A minibinder for HsaB, swap by swap

Our target was HsaB, the reductase subunit of a flavin-dependent monooxygenase from Actinomycetota. The site lay mostly across its helices and loops, on a surface rich in arginines, with threonines and aspartates among them.

The target sequence: MEPALDEVPAIDAAAFKAVLGRFCSGVTVITALDDGHPVGFACQSFAALSLDPPLVSFFPARTSTTWPRIRRVGRCCVNILADHQDELCRRLGGRGPDKFAGVDWTPSANGAPRLGGALASIDCELHDEVDGGDHTVVIARVTGLTEHSDASPLVFYRAAFERLAQR

The starting minibinder, 81 residues long: GYIEAAREVARWVQRLAKKKGVSKDKEYLELINKAFALLDEVDERAKKGEITREEFFSYVDRVADILDKILMKYYLMLVSQ

This is the structural model for those sequences.
């Protein structure tokens, strides 16, 4: 007996992205200092997880070349981006040896780069990793929280950077 | 290390390609073989101490780019940025 059509088809990747893109998010850049070298990657897949213990989660791709470096360091900073930081996000979301060249940053308490202009930063220690298919589920323990500005957030919606409407 | 982590990702791509019935496709074989050749080359150079830090991560990036091309061409993966 042939399976029903709704049982057989794999989830189409374009449909997956289109539907999931309706759920807007902020945007982060996750940074670390790897043997004196700043590294980081752009990440819109970020969530608050727990207050007690204080945990956050994010989901690096299995093909990320940055995540293994951050994992080895074991400490990172989650930088929540402001609406004027879309170009910075595009730069840090790519690959290459010089993507931090000219980037304004200062070390956070755990040494990880705190990006200039970000709305807020979250200092983290890596707690656990869970296999998530083509991504890794990272659970990180929050060790520091800092608010930096009241600027509007960079938003990600339907595969594009957006801004909150002015009021 | 980083080389062995990248090999494990490449092996995962091979397993996925076999599952999806594309493991004998000519373009796939060219790409996956190139990825492993780059891994062998960087591994050899690293063992001899004949590679700079920039060259090392350039190899790792090139392998990752090839693996992303395979995943995109034959079946899609959510790309996290």
């Amino acid at each position: 007996m042939e399976p029903a059509l709704d049982e057989v088809p794999a989830i189409d990747a374009a449909a997956f992205k289109a539907v999931l893109g309706r759920f807007c998010s902020g945007v982060t850049v996750i940074t670390a200092l790897d043997d004196g070298h700043p590294v980081g990657f752009a990440c819109q897949s970020f969530a608050a997880l727990s207050l007690d213990p204080p945990l956050v989660s994010f989901f690096p791709a299995r093909t990320s070349t940055t995540w293994p470096r951050i994992r080895r360091v074991g400490r990172c900073c989650v930088n929540i981006l402001a609406d004027h930081q879309d170009e910075l996000c595009r730069r840090l979301g790519g690959r290459g040896p010089d993507k931090f060249a000219g980037v304004d940053w200062t070390p956070s308490a755990n040494g990880a780069p705190r990006l200039g202009g970000a709305l807020a930063s979250i200092d983290c220690e890596l707690h656990d990793e869970v296999d998530g298919g083509d991504h890794t589920v990272v659970i990180a323990r929050v060790t520091g929280l800092t608010e930096h500005s009241d600027a509007s957030p960079l938003v990600f919606y339907r595969a594009a950077f957006e801004r909150l409407a002015q009021r | 290390g980083y080389i062995e982590a990248a090999r494990e990702v490449a092996r995962w791509v091979q397993r996925l390609a076999k599952k999806k019935g594309v493991s004998k496709d000519k373009e796939y074989l060219e790409l996956i073989n190139k990825a492993f050749a780059l891994l062998d080359e960087v591994d050899e150079r690293a063992k001899k101490g004949e590679i700079t830090r920039e060259e090392f991560f350039s190899y790792v990036d090139r392998v990752a780019d090839i693996l992303d091309k395979i995943l995109m061409k034959y079946y899609l993966m959510l790309v996290s940025q």

All the structures and binding outcomes here came from a model, and none was measured.

At the start, the binder's first helix laid Y2, V9 and W12 against the target. Its third helix presented R53, F57, V60 and the aspartates D61, D65 and D68, while M77 and L78 in the tail loop reached target D134. This was our first running best.

We began on the third helix with D68->Y, which was predicted to underperform the running best. The aspartate had made a hydrogen bond to target T63 and a salt bridge with target R95. With tyrosine there, the binder could not be placed reliably, so I can only infer that a bulky, neutral ring was a poor substitute for a small acid.

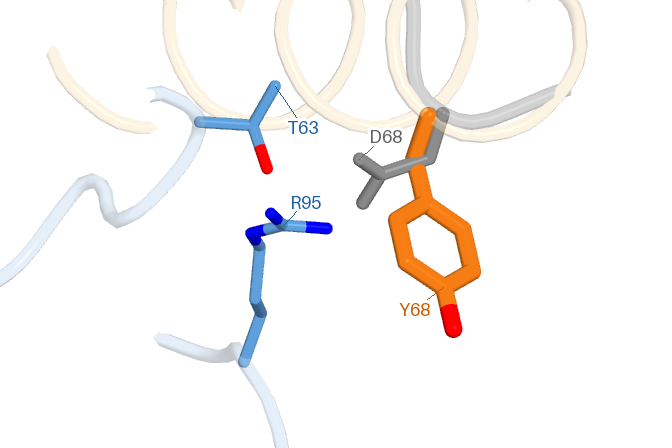
D68->Y laid onto the earlier pose, with the old side chain in gray, the new one in orange, and target T63 and R95 in blue. These views use one predicted model apiece and draw its polar contacts as dashes; the discussion ignores those that don't recur across predictions.

The next swap, D68->N, was computed to reduce affinity. Again the pose was uncertain. Asparagine is about the size of aspartate and can still form hydrogen bonds, so this result pointed to the negative charge, facing target R95, as the likely missing ingredient.

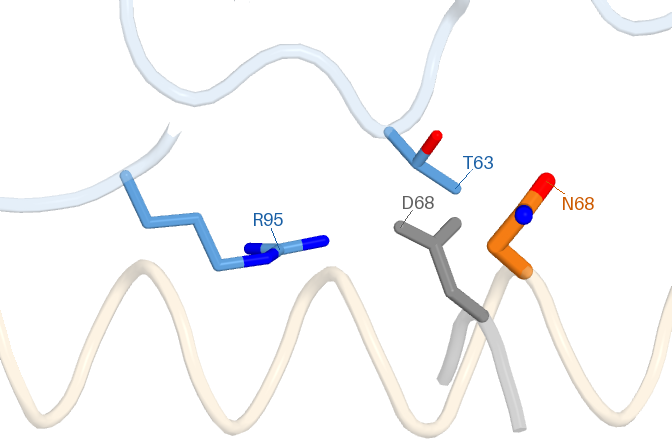
D68->N beside target T63 and R95.

For the A64->K design, the modelled interface bound worse. Binder A64 had only grazed target T63, T65 and R95. No dependable structure emerged for the variant, but a long, positive lysine might have crowded that spot or repelled the arginine.

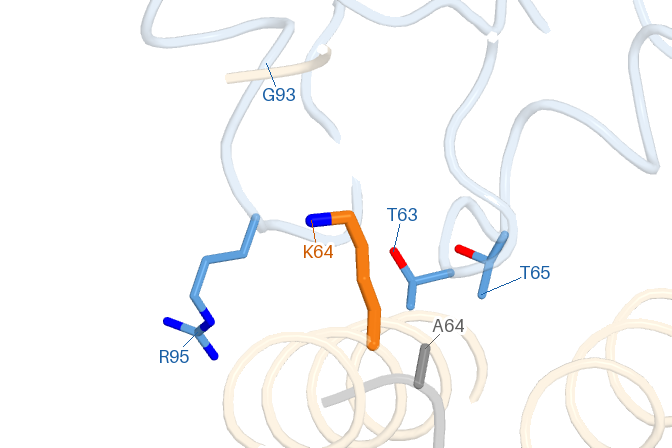
A64->K among target T63, T65, G93 and R95.

Following Y2->E, on the first helix, the target was expected to be bound less well than by the running best. The tyrosine had rested against target P68, R69 and R72, with a hydrogen bond to R72. An acid near arginines sounds attractive, yet this design had no trustworthy pose. Presumably charge could not replace the broad surface of the ring.

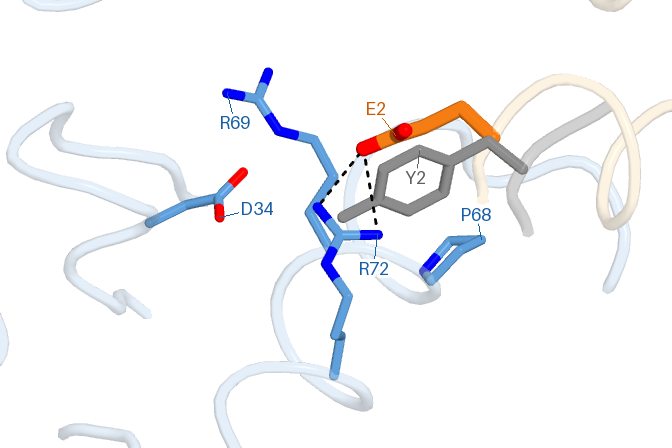
Y2->E with target D34, P68, R69 and R72.

The pair D65->M/S80->N fell short of the running best in the prediction. Binder D65 had formed a salt bridge with target R95, whereas S80, in the tail, had merely brushed target H135. Losing the bridge seemed the likelier cause, though the swaps came together and the new pose was unresolved.

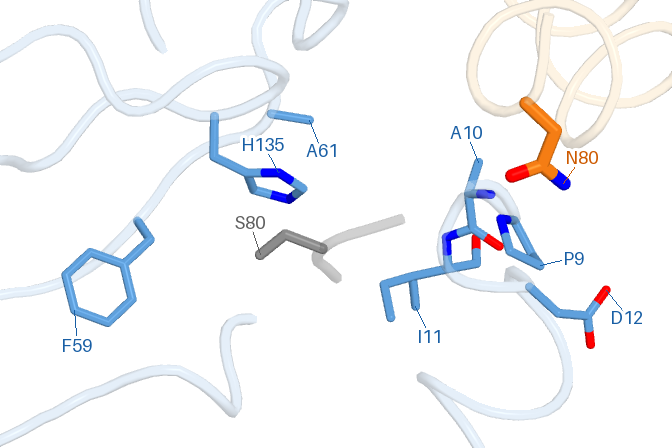
S80->N laid onto the earlier pose, near target residues including D12, A61 and H135.

The tail swap M77->Q came out about neutral for predicted affinity. Methionine had lain against target D134, while glutamine only just reached target K17, and elsewhere binder A64 settled against target R95. These small changes gave no clear advantage, so the starting design stayed.

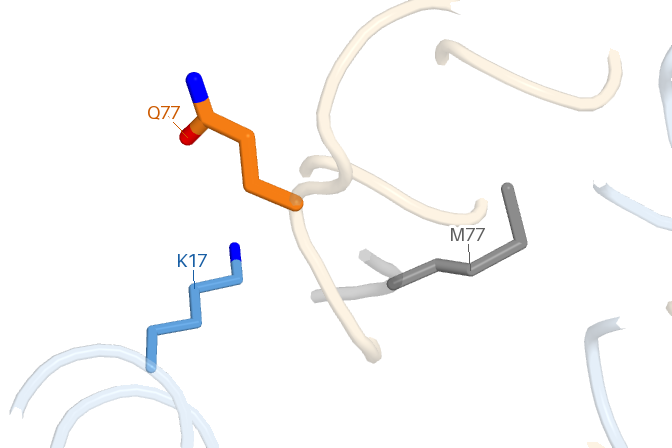
M77->Q near target K17, with the old binder laid onto the new pose.

With R53->V/S80->R, the interface was computed to bind worse. Binder R53, although near the like charge of target R69, had made a salt bridge with target D34 and both leaned on and hydrogen-bonded to target H37. Valine could offer none of that polar chemistry. Still, the variant's placement was uncertain, and the new arginine in the tail may have shared the blame.

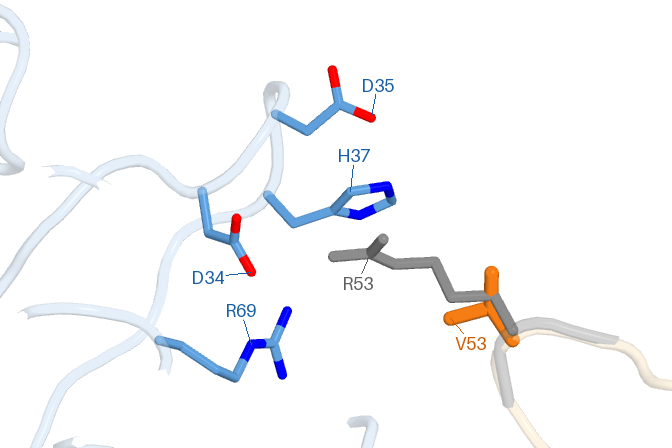
R53->V laid onto the earlier pose, with target D34, D35, H37 and R69.

After A5->E, the target was predicted to be bound better than by the running best. The alanine, on the first helix, had made no lasting contact, while glutamate reached target R71 and R72 to form salt bridges. Binder V9 lost its contact with target R62, apparently an affordable price. Unlike the swap at position 2, this one added an acid without giving up a ring. E5 was carried forward.

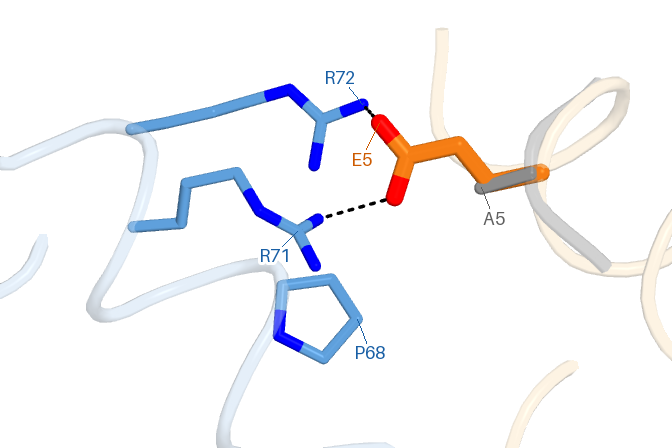
A5->E with target P68, R71 and R72.

Next, M77->G outperformed the new running best in the model. By then the methionine lay against target F16 and K17, and glycine kept no consistent contact at all. The contacts did not explain the gain, though a more flexible tail was one possibility. G77 was kept.

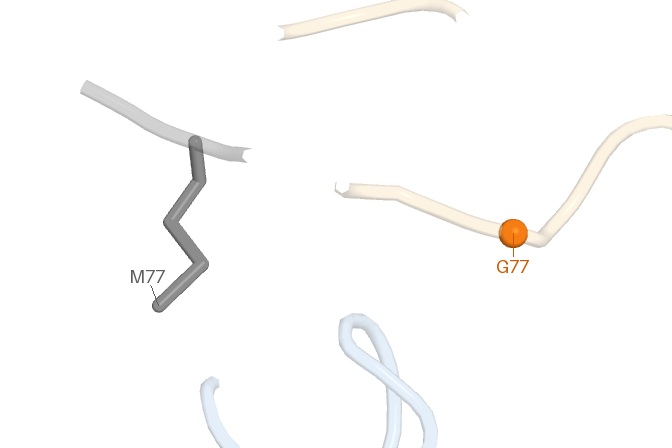
M77->G with the old binder laid onto the new pose and no target residue close enough to draw.

On this background D68->Y came up again, and it was predicted to reduce affinity sharply. The aspartate had still held its hydrogen bond to target T63 and its salt bridge to target R95, and tyrosine again left the pose in doubt. The gains elsewhere had evidently not made this acid dispensable.

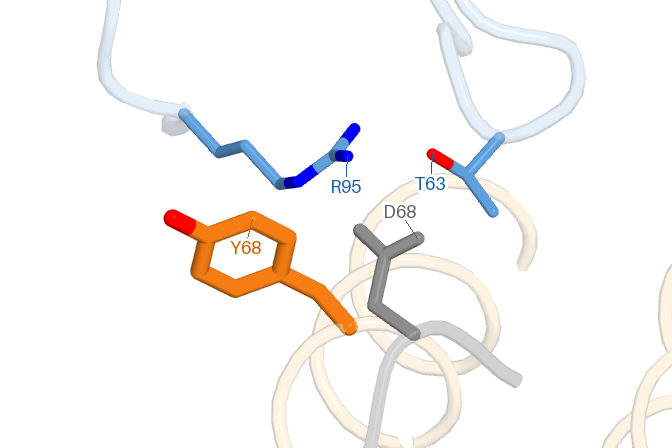
D68->Y beside target T63 and R95.

For the V60->L design, the computed interface bound better. Valine, on the third helix, had sat against target T65, which the larger leucine only skimmed, so contacts offered no explanation. Leucine generally suits a helix better than valine does and may have steadied this one. L60 joined E5 and G77.

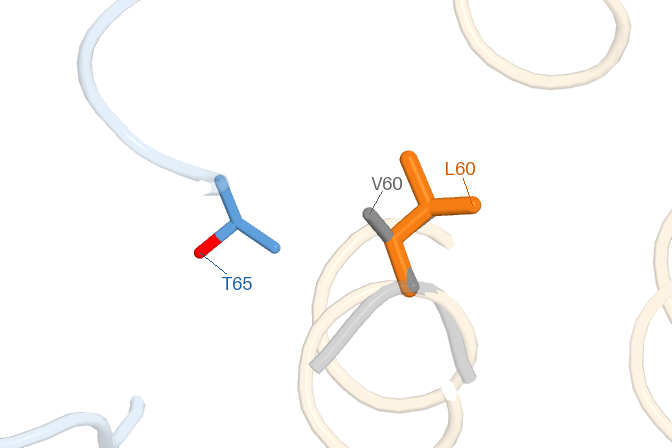
V60->L next to target T65.

Following D61->Q, the target was expected to be bound far worse than by the running best. Like the aspartate, glutamine hydrogen-bonded to target T65 and lay against target R95. Elsewhere, binder D65 gained packing against R95, and binder R53 lost a salt bridge with target D35. With the local contacts so similar, I would suspect the loss of negative charge beside the target's arginine.

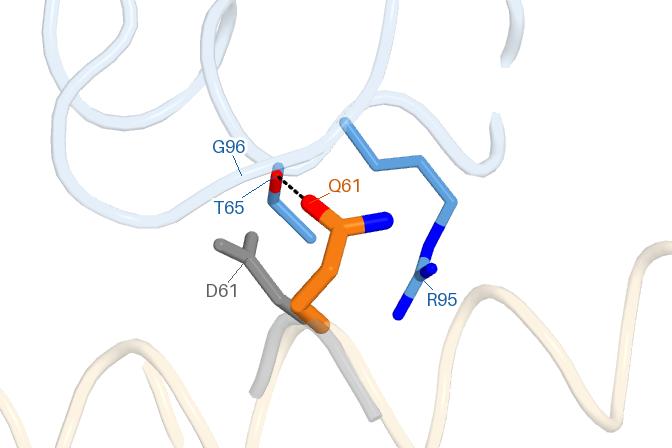
D61->Q with target T65, R95 and G96.

The swap F57->H roughly matched the running best in predicted binding. Both rings rested on target R69, suggesting that a smaller, more polar ring could do much the same job. Phenylalanine stayed in place.

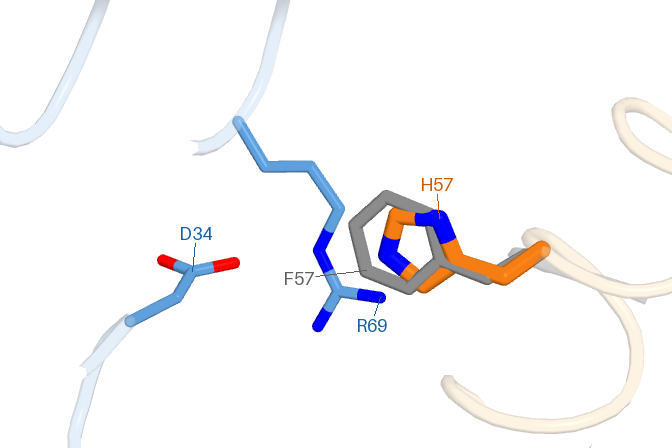
F57->H near target D34 and R69.

Back on the first helix, E5->F was modelled as strongly reducing affinity. Phenylalanine found a contact with target P68, but the glutamate's salt bridge to target R71 was gone. Glutamate had now beaten both a small and a large nonpolar residue here, which argued that its charge was what counted.

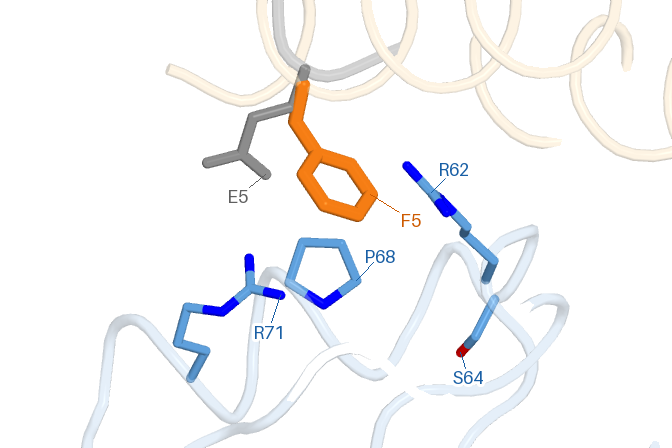
E5->F among target R62, S64, P68 and R71.

In the D65->I design, the interface was predicted to bind worse. Isoleucine still touched target R95, but nonpolar packing had replaced a salt bridge. This single swap agreed with the earlier pair that put methionine here: the arginine seemed to prefer a charged partner.

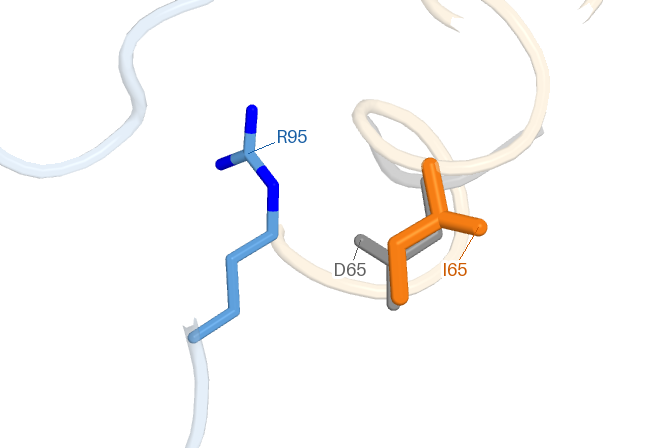
D65->I beside target R95.

After D61->L/Q81->L, the computed hold on the target was weaker than the running best's. Binder L61 lay against target T65, R95 and G96, without the aspartate's hydrogen bond to T65. In the tail, Q81 had hardly reached target A61, whereas L81 rested on target H135, and binder L78 gained contact with target F16 and a backbone hydrogen bond to target D134. The added contacts may have failed to repay the lost acid, although neither leucine was tested alone.

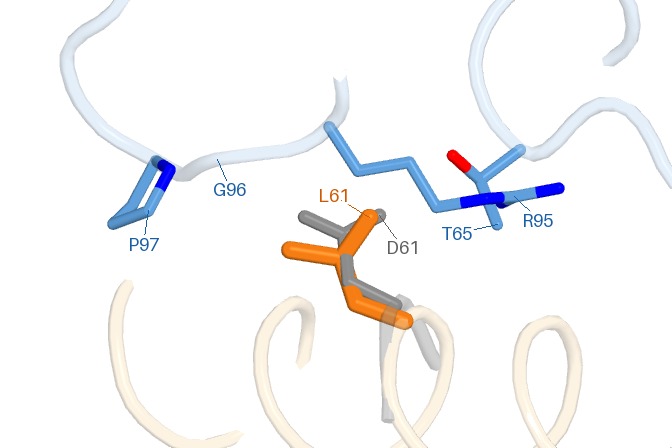
D61->L with target T65, R95, G96 and P97.

The pair F57->Y/Y75->D was predicted to outperform the running best. Tyrosine lay on target R69 as phenylalanine had, and D75 in the tail settled against target A13, which Y75 had only brushed. Binder R53 gained a hydrogen bond to target H37, while binder L78 gained contact with target K17 and a backbone hydrogen bond to target D134. Better seating of these other residues may have helped, but neither swap could be credited alone. Both were kept.

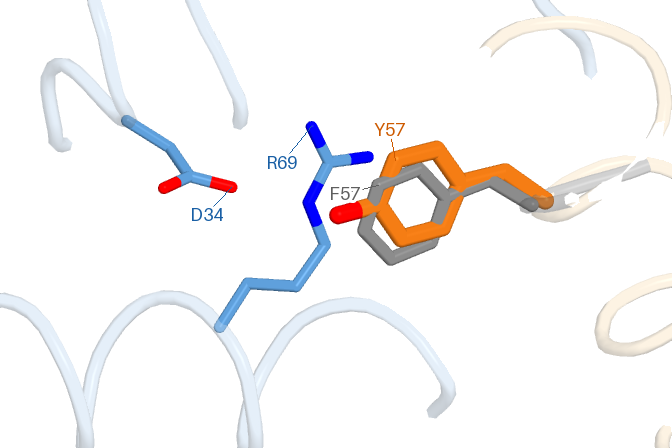
F57->Y near target D34 and R69.

That made A5->E/F57->Y/V60->L/Y75->D/M77->G the best design overall, with a confidently modelled interface and predicted binding far better than at the start.

Its sequence: GYIEEAREVARWVQRLAKKKGVSKDKEYLELINKAFALLDEVDERAKKGEITREEFYSYLDRVADILDKILMKYDLGLVSQ

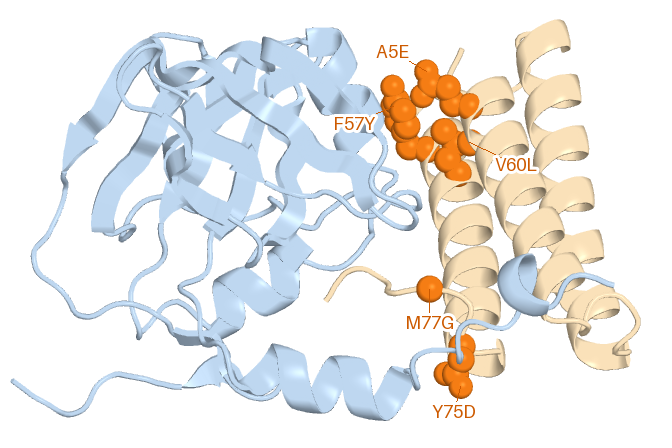
The final complex, with the target in pale blue, the binder in pale orange, and side chains that differ from the start as orange spheres.

So what did this target want from a binder? Above all, the predictions favored acids facing its arginines. On the third helix, that meant aspartates at 61, 65 and 68 around target R95, with D61 and D68 hydrogen-bonding to target T65 and T63, respectively. On the first helix, it meant glutamate at 5, paired with target R71.

Around those charges, they favored tyrosine at binder position 2 against target P68, R69 and R72, a ring at 57 on target R69, leucine at 60 and a small alanine at 64. The best design also retained V9 and W12 against target R62, R53 against target D34 and H37, and L78 against target F16, K17 and D134, while position 77 needed no side chain at all. The swaps to avoid were lysine at 64, an acid in place of the ring at 2, and any that neutralized one of the key acids, even when the replacement appeared to keep the same contacts.